Client: The site I am looking at on 2-oxo-4-hydroxy-4-carboxy-5-ureidoimidazoline decarboxylase, from Bacillales, features a helical phenylalanine close to a proline and an aspartate. What suits it?

The target is: MKVTSVNEKMNASNTEQFKEMFGEIFEHSPWIAQKAAEAKPFNSVEEAFETMKKIVEEANYEEQLALILEHPELGKRIKMSAASVREQNGARLDSLSPEEFDVFTATNKAYMEKFEFPFIIAVAGKNKQDILQAMKERLNNSRETEFETALQQIYQIARLRFNAIIENLASEESKF

My starting minibinder, 63 residues long, is: MKKKKLSKKERVKELSKRYRKKYDEMFDEAMKAKKKYEENGTDKELYEYLMEEFLYFIIYNFN

Modelled complex:
């Protein structure tokens, strides 16, 4: 029925095609997908994701920190995303009272002063109280623990993006 | 014209500077709008817009 599986399409791609498919699962960091393409063929789509995650896990400190600093490239992205996809569900971040704004910004300012990298959280399924609570709790971490926590959030975000890409590719095959 | 590629350490420093500058700019604008809103009841729409932009900036989410 299906002529090719998503895995077969992925493995048949060249490096530039692979990068086009997966280069944005890590924000502004297509080098990860480019490097992962060298490990083809993959036995499954899951192996492809795990290869990209492992590339980040094994990257040096500066590469990992740059990844963290790239994720809040939000000035441009927020304007475009906010105009088109804001308020998908759950989070009502655009409704903070002045008092709530004071608490969020004071907490985030303390975070930035302590860690000198941005607060990163996968927000799917979380409301603003969940996010604030997470920030307060994580503010108590050591820098080493928080650096790893930020990477884990990035992996979670990348997983969601990867899954969406796989679903789209499978859907494009679905005319039968 | 060719640009010299930054070292990994130089790239991190440049990204950190860019983030800090953007953070400070957005925070300052949001605080100015907040003060006007609190003091006079004016600029509510600007306050809400800048609050959204700032909050979204400090909280990366998957869309």
């Amino acid at each position: 029925m299906k002529v090719t599986s998503v895995n077969e399409k992925m493995n048949a791609s060249n490096t530039e095609q692979f990068k086009e498919m997966f280069g944005e699962i890590f924000e502004h960091s297509p080098w990860i997908a480019q490097k992962a393409a060298e490990a083809k063929p993959f036995n499954s789509v899951e192996e492809a994701f795990e290869t990209m995650k492992k590339i980040v896990e094994e990257a040096n400190y500066e590469e990992q920190l740059a990844l963290i600093l790239e994720h809040p490239e939000l000035g441009k992205r927020i304007k475009m995303s906010a105009a088109s996809v804001r308020e998908q569900n759950g989070a009502r971040l655009d409704s903070l009272s002045p008092e709530e704004f004071d608490v969020f910004t004071a907490t985030n300012k303390a975070y930035m002063e302590k860690f000198e990298f941005p607060f990163i959280i996968a927000v799917a399924g979380k409301n603003k109280q969940d996010i604030l609570q997470a920030m307060k709790e994580r503010l108590n971490n050591s820098r080493e623990t928080e650096f790893e926590t930020a990477l884990q959030q990035i992996y979670q975000i990348a997983r969601l993006r990867f899954n969406a890409i796989i679903e789209n590719l499978a859907s494009e095959e679905s005319k039968f | 014209m060719k640009k010299k590629k930054l070292s990994k350490k130089e790239r991190v420093k440049e990204l950190s500077k860019r983030y800090r500058k953007k953070y400070d700019e957005m925070f300052d604008e949001a605080m100015k709008a907040k003060k006007k809103y609190e003091e006079n009841g004016t600029d509510k729409e600007l306050y809400e817009y800048l609050m959204e932009e700032f909050l979204y900036f400090i909280i990366y989410n998957f869309n």

Consultant: That phenylalanine is the target's F101, and your binder meets the surrounding surface with two helices and a short tail. The structures and binding effects here, however believable, are computed rather than measured. Each variant is compared with the parent, the best design so far.

Client: What does F62→L do? This tail residue rests on the target's L160 and R161.

Consultant: Predicted binding is about the same, so the parent stays. Leucine keeps target R161 and trades L160 for I157, suggesting that the ring is dispensable.

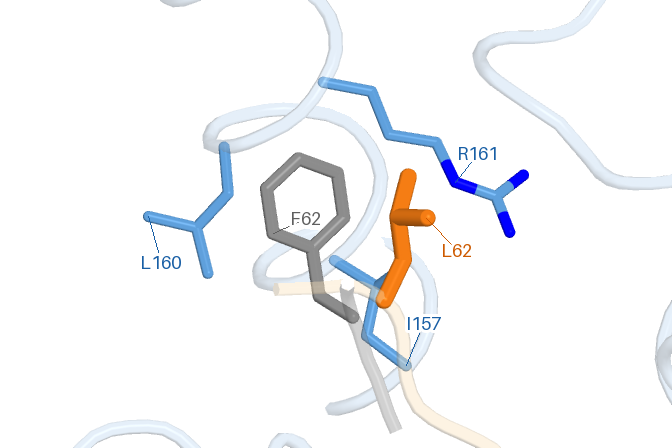
F62→L near target I157, L160 and R161, with the old side chain gray, the new one orange and target residues blue. These views use one predicted model apiece and draw its polar contacts as dashes; the discussion ignores those that don't recur across predictions.

Client: And Y19→K with R20→K? In the first helix, Y19 lies against target P72, M112 and P118, while R20 grazes M112.

Consultant: The pair is predicted to weaken binding greatly, and no reliable bound arrangement emerges. Losing an aromatic ring from a nonpolar patch is a plausible cause, though the two replacements cannot be separated.

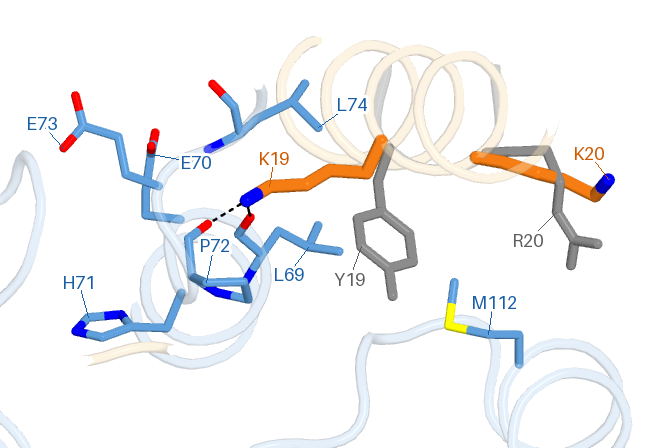
Y19→K and R20→K, with target residues including P72 and M112.

Client: What about R11→V and F27→N, in the same helix? R11 forms a salt bridge with target E70, and F27 covers target T105.

Consultant: Together they are predicted to weaken binding. Neither new residue holds a steady contact, so the lost charge pair, the lost packing or both could be responsible.

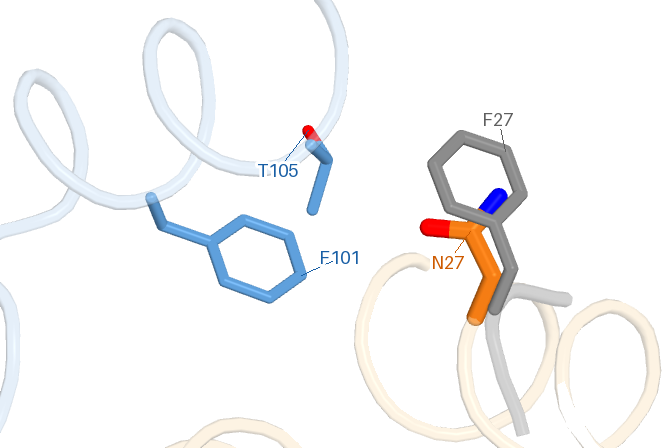
F27→N beside target F101 and T105.

Client: The terminal N63 only brushes target S81. How does N63→D fare?

Consultant: It leaves predicted binding essentially unchanged. Aspartate finds no lasting partner, and asparagine probably had little to lose.

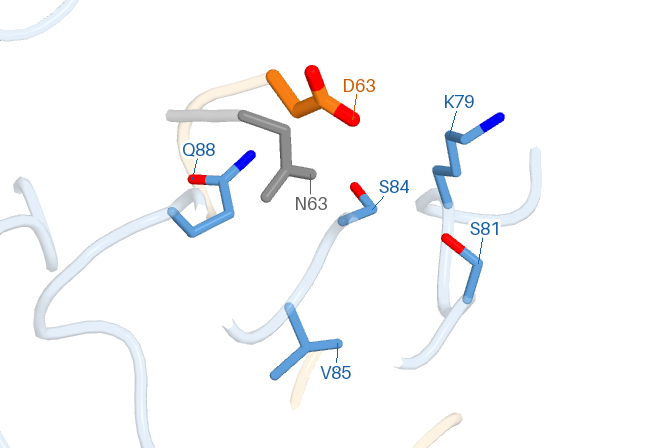
N63→D near target K79, S81 and V85.

Client: Suppose I59→F accompanies N63→Y. I59, ending the second helix, touches target F104 and I131, and N63 again has just its slight contact with S81.

Consultant: No real change in binding is predicted. The phenylalanine additionally reaches target F119 and M135, while the tyrosine settles nowhere. Binder L55 and F57 each lose a contact, which may offset the added packing.

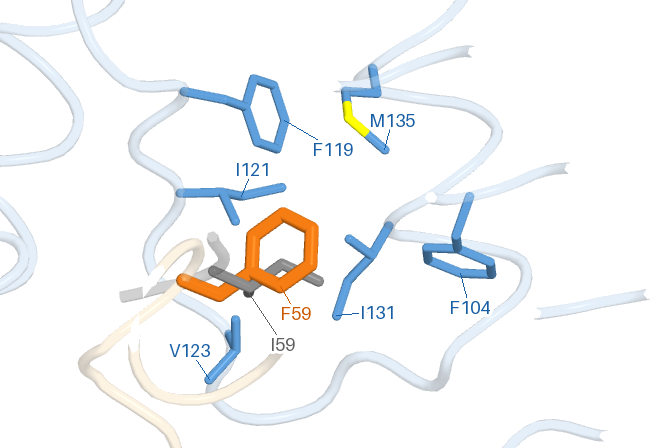
I59→F among target F104, F119, I131 and M135.

Client: How about E52→Q with F57→P, in the second helix? E52 sits against the like-charged target D94, and F57 against target L74.

Consultant: Predicted binding holds about level. Glutamine hydrogen-bonds to target N89 and proline still touches L74, but the binder shifts and loses contacts with P98 and F101. Relief of repulsion might be balancing those losses.

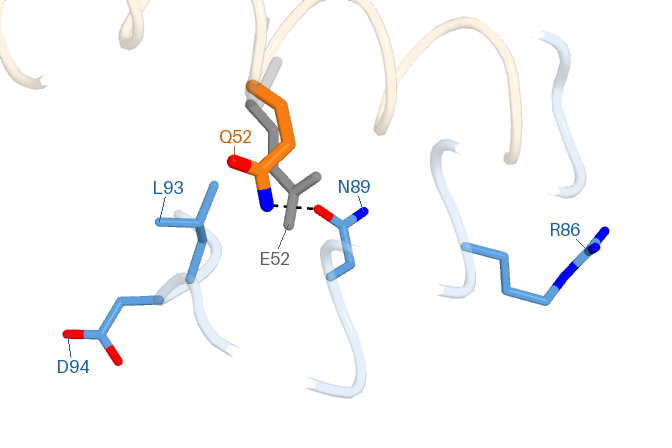
E52→Q near target N89, L93 and D94.

Client: V12, in the first helix, nestles against target E62, L65 and A66. What happens with V12→K?

Consultant: This replacement is predicted to weaken binding. Lysine keeps only L65 of the three and approaches the positive target R143, while binder K8 loses its salt bridge to target E63. The spot seems to suit a compact nonpolar group, despite the acids nearby.

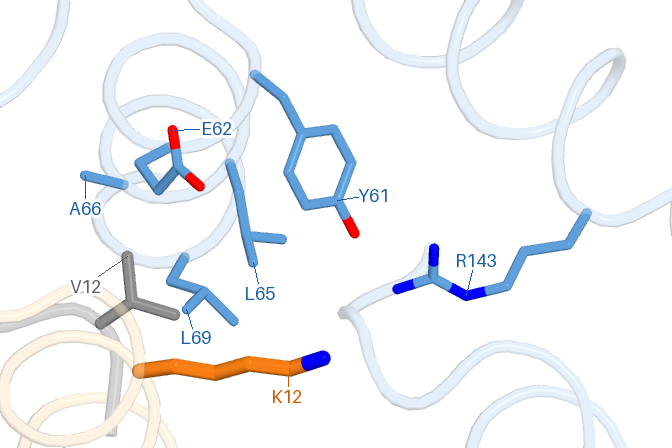
V12→K with target E62, L65, A66 and R143.

Client: And I59→A, at the residue touching target F104 and I131?

Consultant: The prediction is for little change in binding. Alanine touches target F119, and the binder shifts so that its E45 meets target R86 and its Y49 meets M80 and V85. These contacts may compensate for the smaller side chain.

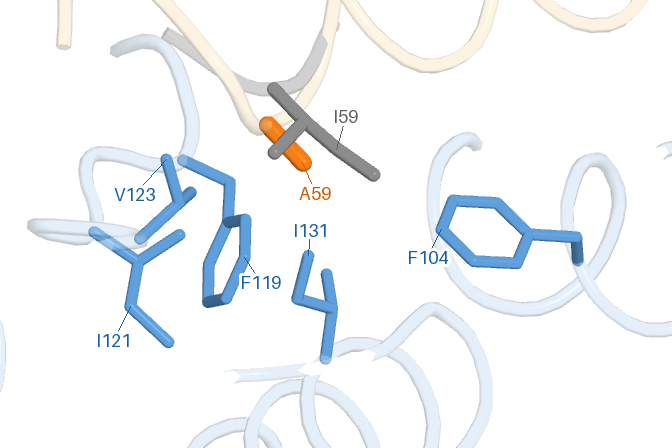
I59→A with target F104, F119 and I131.

Client: What of E52→K with N63→Q? E52 faces the target's acidic D94, and N63 skims its S81.

Consultant: The combination is predicted to strengthen binding and becomes the parent. In a shifted pose, glutamine hydrogen-bonds to the backbone of target I121 and V123 and lies against V123 and I157. Lysine hardly touches D94, but the acid-to-acid repulsion is gone. Either replacement could account for the gain, since neither appears alone.

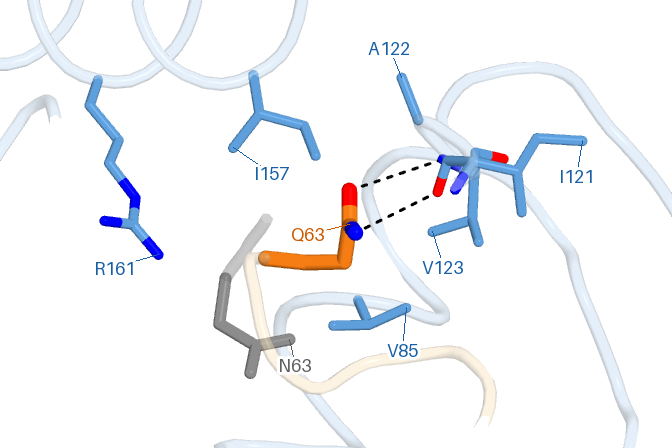
N63→Q near target I121, V123 and I157, with the old binder overlaid on the new pose.

Client: In this parent, Y19 contacts target H71, M112 and P118. What does Y19→R do?

Consultant: Arginine is predicted to weaken binding. It reaches target P72 and P118 but leaves M112, and binder Y23 loses its hydrogen bond to target N108. Taken with the lysine variant, this suggests that a flexible, charged chain is a poor substitute for the ring.

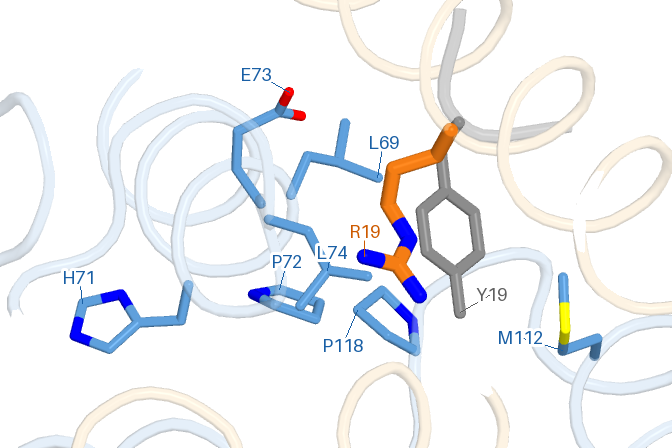
Y19→R with target H71, P72, M112 and P118.

Client: F57 now leans on target H71. How about F57→S?

Consultant: The replacement is predicted to weaken binding. Serine scarcely reaches target L74, the pose moves, and the tail loses several contacts. Proline was tolerated here, albeit with a second replacement and another parent, so nonpolar contact may matter more than aromaticity.

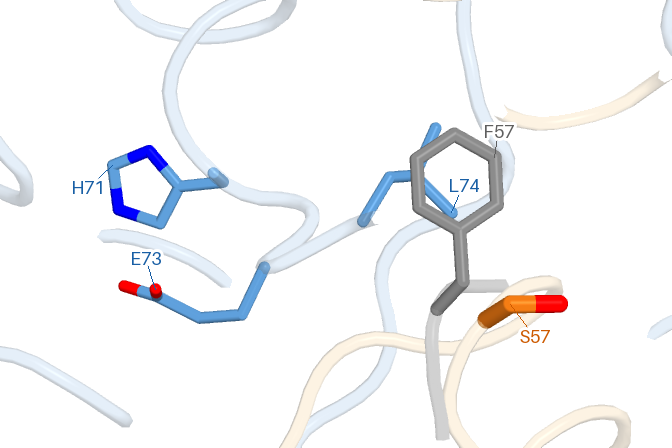
F57→S beside target H71, E73 and L74.

Client: K34, in the first helix, lies across target P98 and F101 and forms a salt bridge with D102. What about K34→I?

Consultant: Isoleucine is predicted to weaken binding. It retains only F101, and as the binder shifts, its K8 and K9 lose contacts too. Lysine probably fits because its carbon chain covers the nonpolar rings while its charged tip reaches the aspartate.

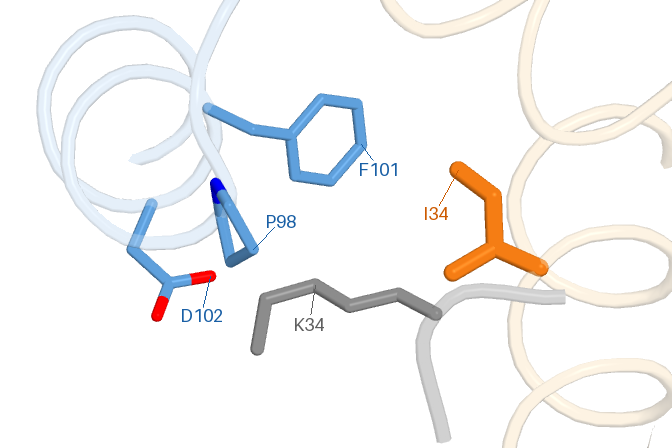
K34→I with target P98, F101 and D102.

Client: And Y47→F, in the second helix, where the tyrosine rests on target P98?

Consultant: Removing the hydroxyl is predicted to strengthen binding, and this variant is the new parent. The ring keeps P98 and adds target F101. A wholly nonpolar ring probably sits more comfortably against these two hydrophobic residues.

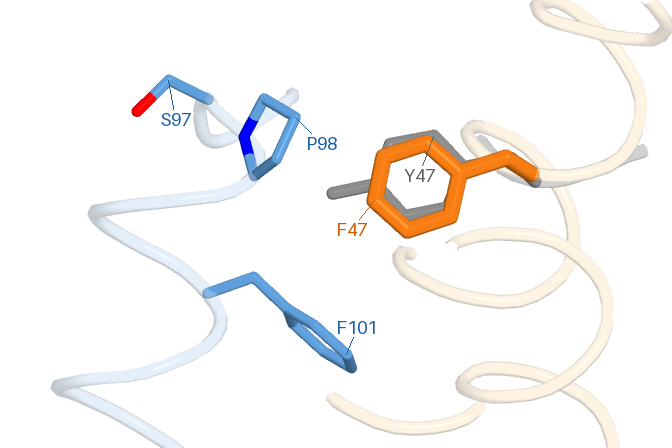
Y47→F with target S97, P98 and F101.

Client: E53, on that helix, forms a salt bridge with target R77. What comes of E53→I?

Consultant: It is predicted to weaken binding. Isoleucine makes no stable target contact, so the charge pair apparently goes with nothing in return.

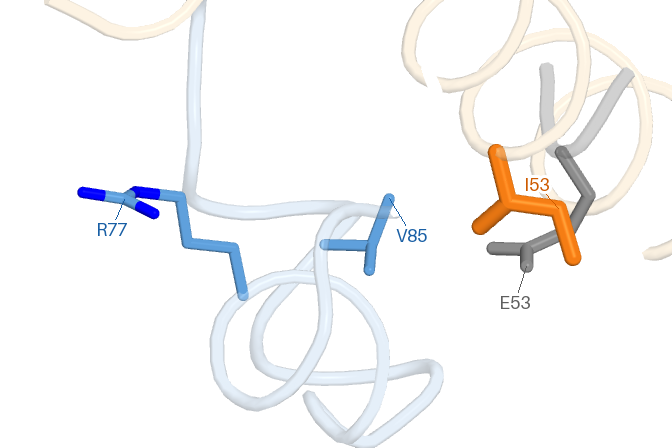
E53→I near target R77 and V85.

Client: How does F62→L fare in the present parent, where F62 only grazes target I157 and R161?

Consultant: Binding is again predicted to stay much as it is. Leucine touches target E27, I120 and I157, and its backbone hydrogen-bonds to R161. The contacts do not explain why this brings no gain.

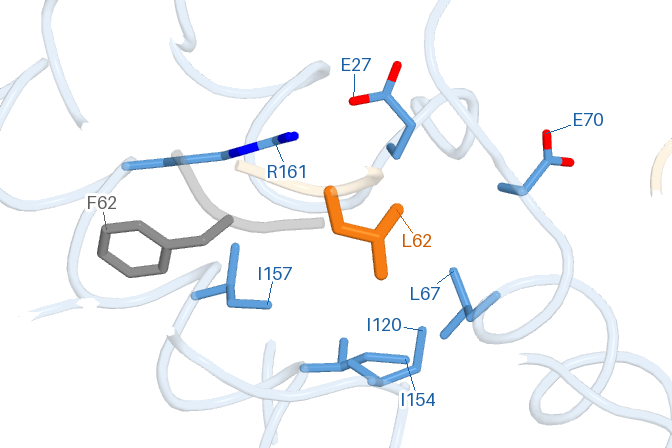
F62→L near target E27, I120, I157 and R161, with the old binder overlaid on the new pose.

Client: M51, in the second helix, sits against target L96 and F101. What does M51→A do?

Consultant: This variant is predicted to strengthen binding and takes over as parent. Alanine keeps both contacts, and the pose shifts: binder F27 reaches target F101, F47 reaches S97, and E48 reaches S95. A few other contacts go, but the smaller side chain may let the helices settle more snugly here.

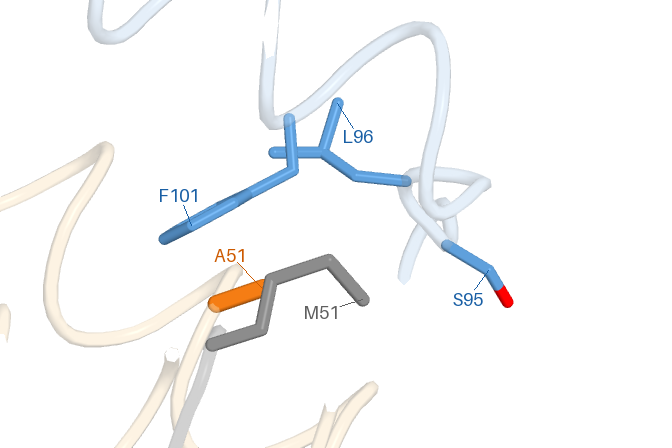
M51→A with target S95, L96 and F101.

Client: What about E48→R with Y60→G? E48 touches target S95, and Y60, in the tail, touches target I120.

Consultant: The pair makes no appreciable difference to predicted binding. Arginine hydrogen-bonds to S95, and glycine makes a backbone-to-backbone hydrogen bond with target F119. These may just offset lost packing, including that of binder A51 on target L96.

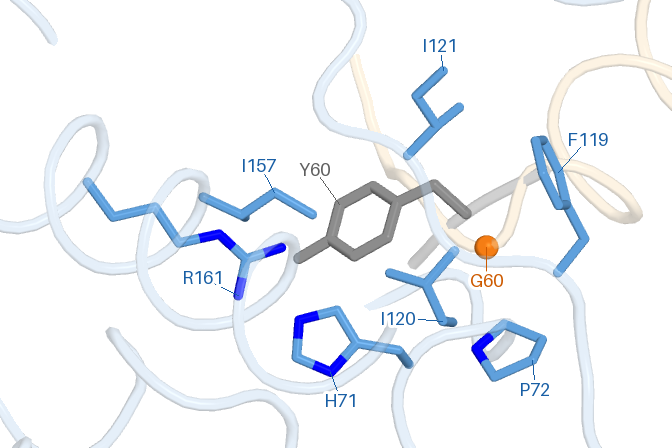
Y60→G with target H71, P72, F119 and I120.

Client: F62 now hydrogen-bonds to target R161 through its backbone. And F62→Y?

Consultant: Predicted binding barely moves. Tyrosine lies against target I157 instead. As with leucine, the position appears indifferent to which sizeable side chain it carries.

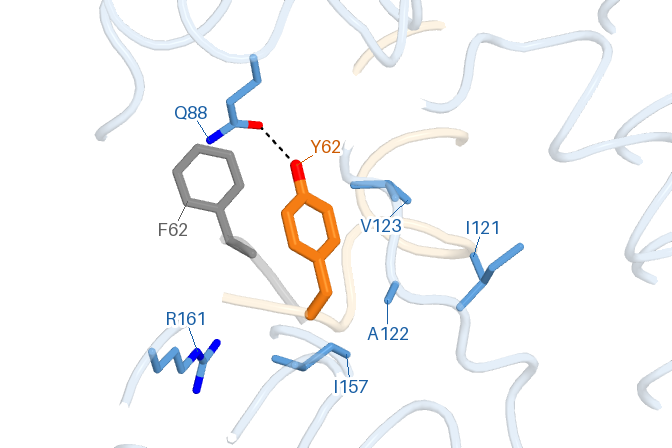
F62→Y near target I157 and R161, with the old binder overlaid on the new pose.

Client: What about Y60→G alone, at the tyrosine touching target I120?

Consultant: That too is predicted to leave binding about level. Glycine only brushes target H71, P72, F119 and I120, while binder F57 gains contact with P72. The ring seems unnecessary in this parent, even without the arginine at 48.

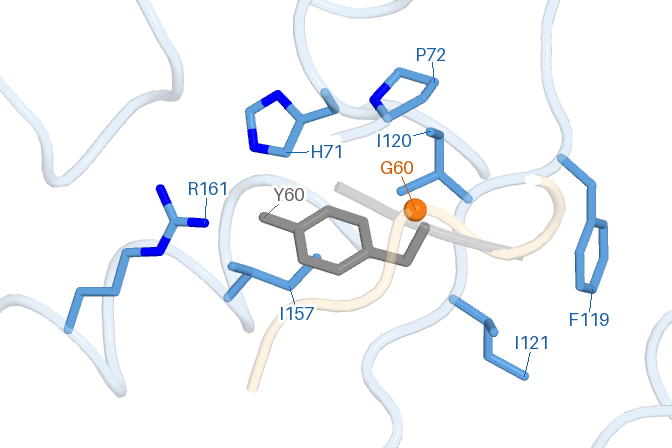
Y60→G alone, near target H71, P72, F119 and I120.

Client: Which design is best overall?

Consultant: The one carrying Y47→F, M51→A, E52→K and N63→Q. It is predicted to bind far more strongly than the start, with a confidently modelled interface.

Its sequence is: MKKKKLSKKERVKELSKRYRKKYDEMFDEAMKAKKKYEENGTDKELFEYLAKEFLYFIIYNFQ

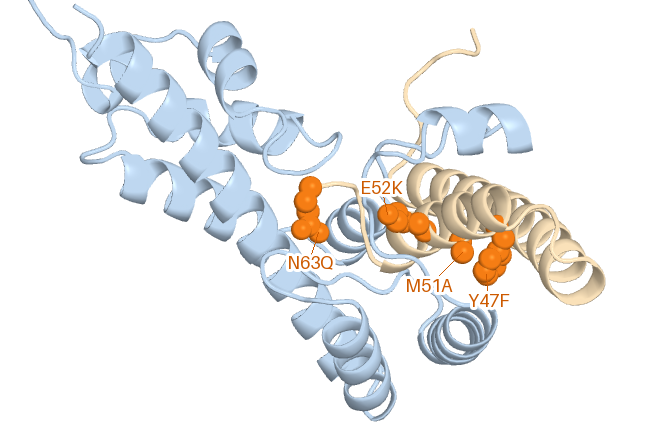
The whole final complex, with the target pale blue, the binder pale orange and side chains that differ from the start as orange spheres.

Client: So what does this target want from a binder?

Consultant: The predictions favor close nonpolar packing around target L96, P98 and F101, with phenylalanine at binder position 47, a small alanine at 51, and lysine at 34 to reach target D102. Elsewhere on the binder, they favor a compact hydrophobic residue at 12, tyrosine at 19 against target M112 and P118, and nonpolar contact at 57. An acid at 53 is also preferred, although its bridge to target R77 is not evident in the final model.

Some preferences rest on paired replacements and are less certain. These are lysine at 52 with glutamine at 63, which reaches the target backbone at I121 and V123, and arginine at 11 with phenylalanine at 27. Binder positions 59, 60 and 62 tolerate the alternatives tried.

The predictions argue against positive charges at binder positions 12 and 19, a small polar residue at 57, and swapping a salt-bridging residue for a branched hydrophobic one. Extra contacts alone do not reliably strengthen predicted binding.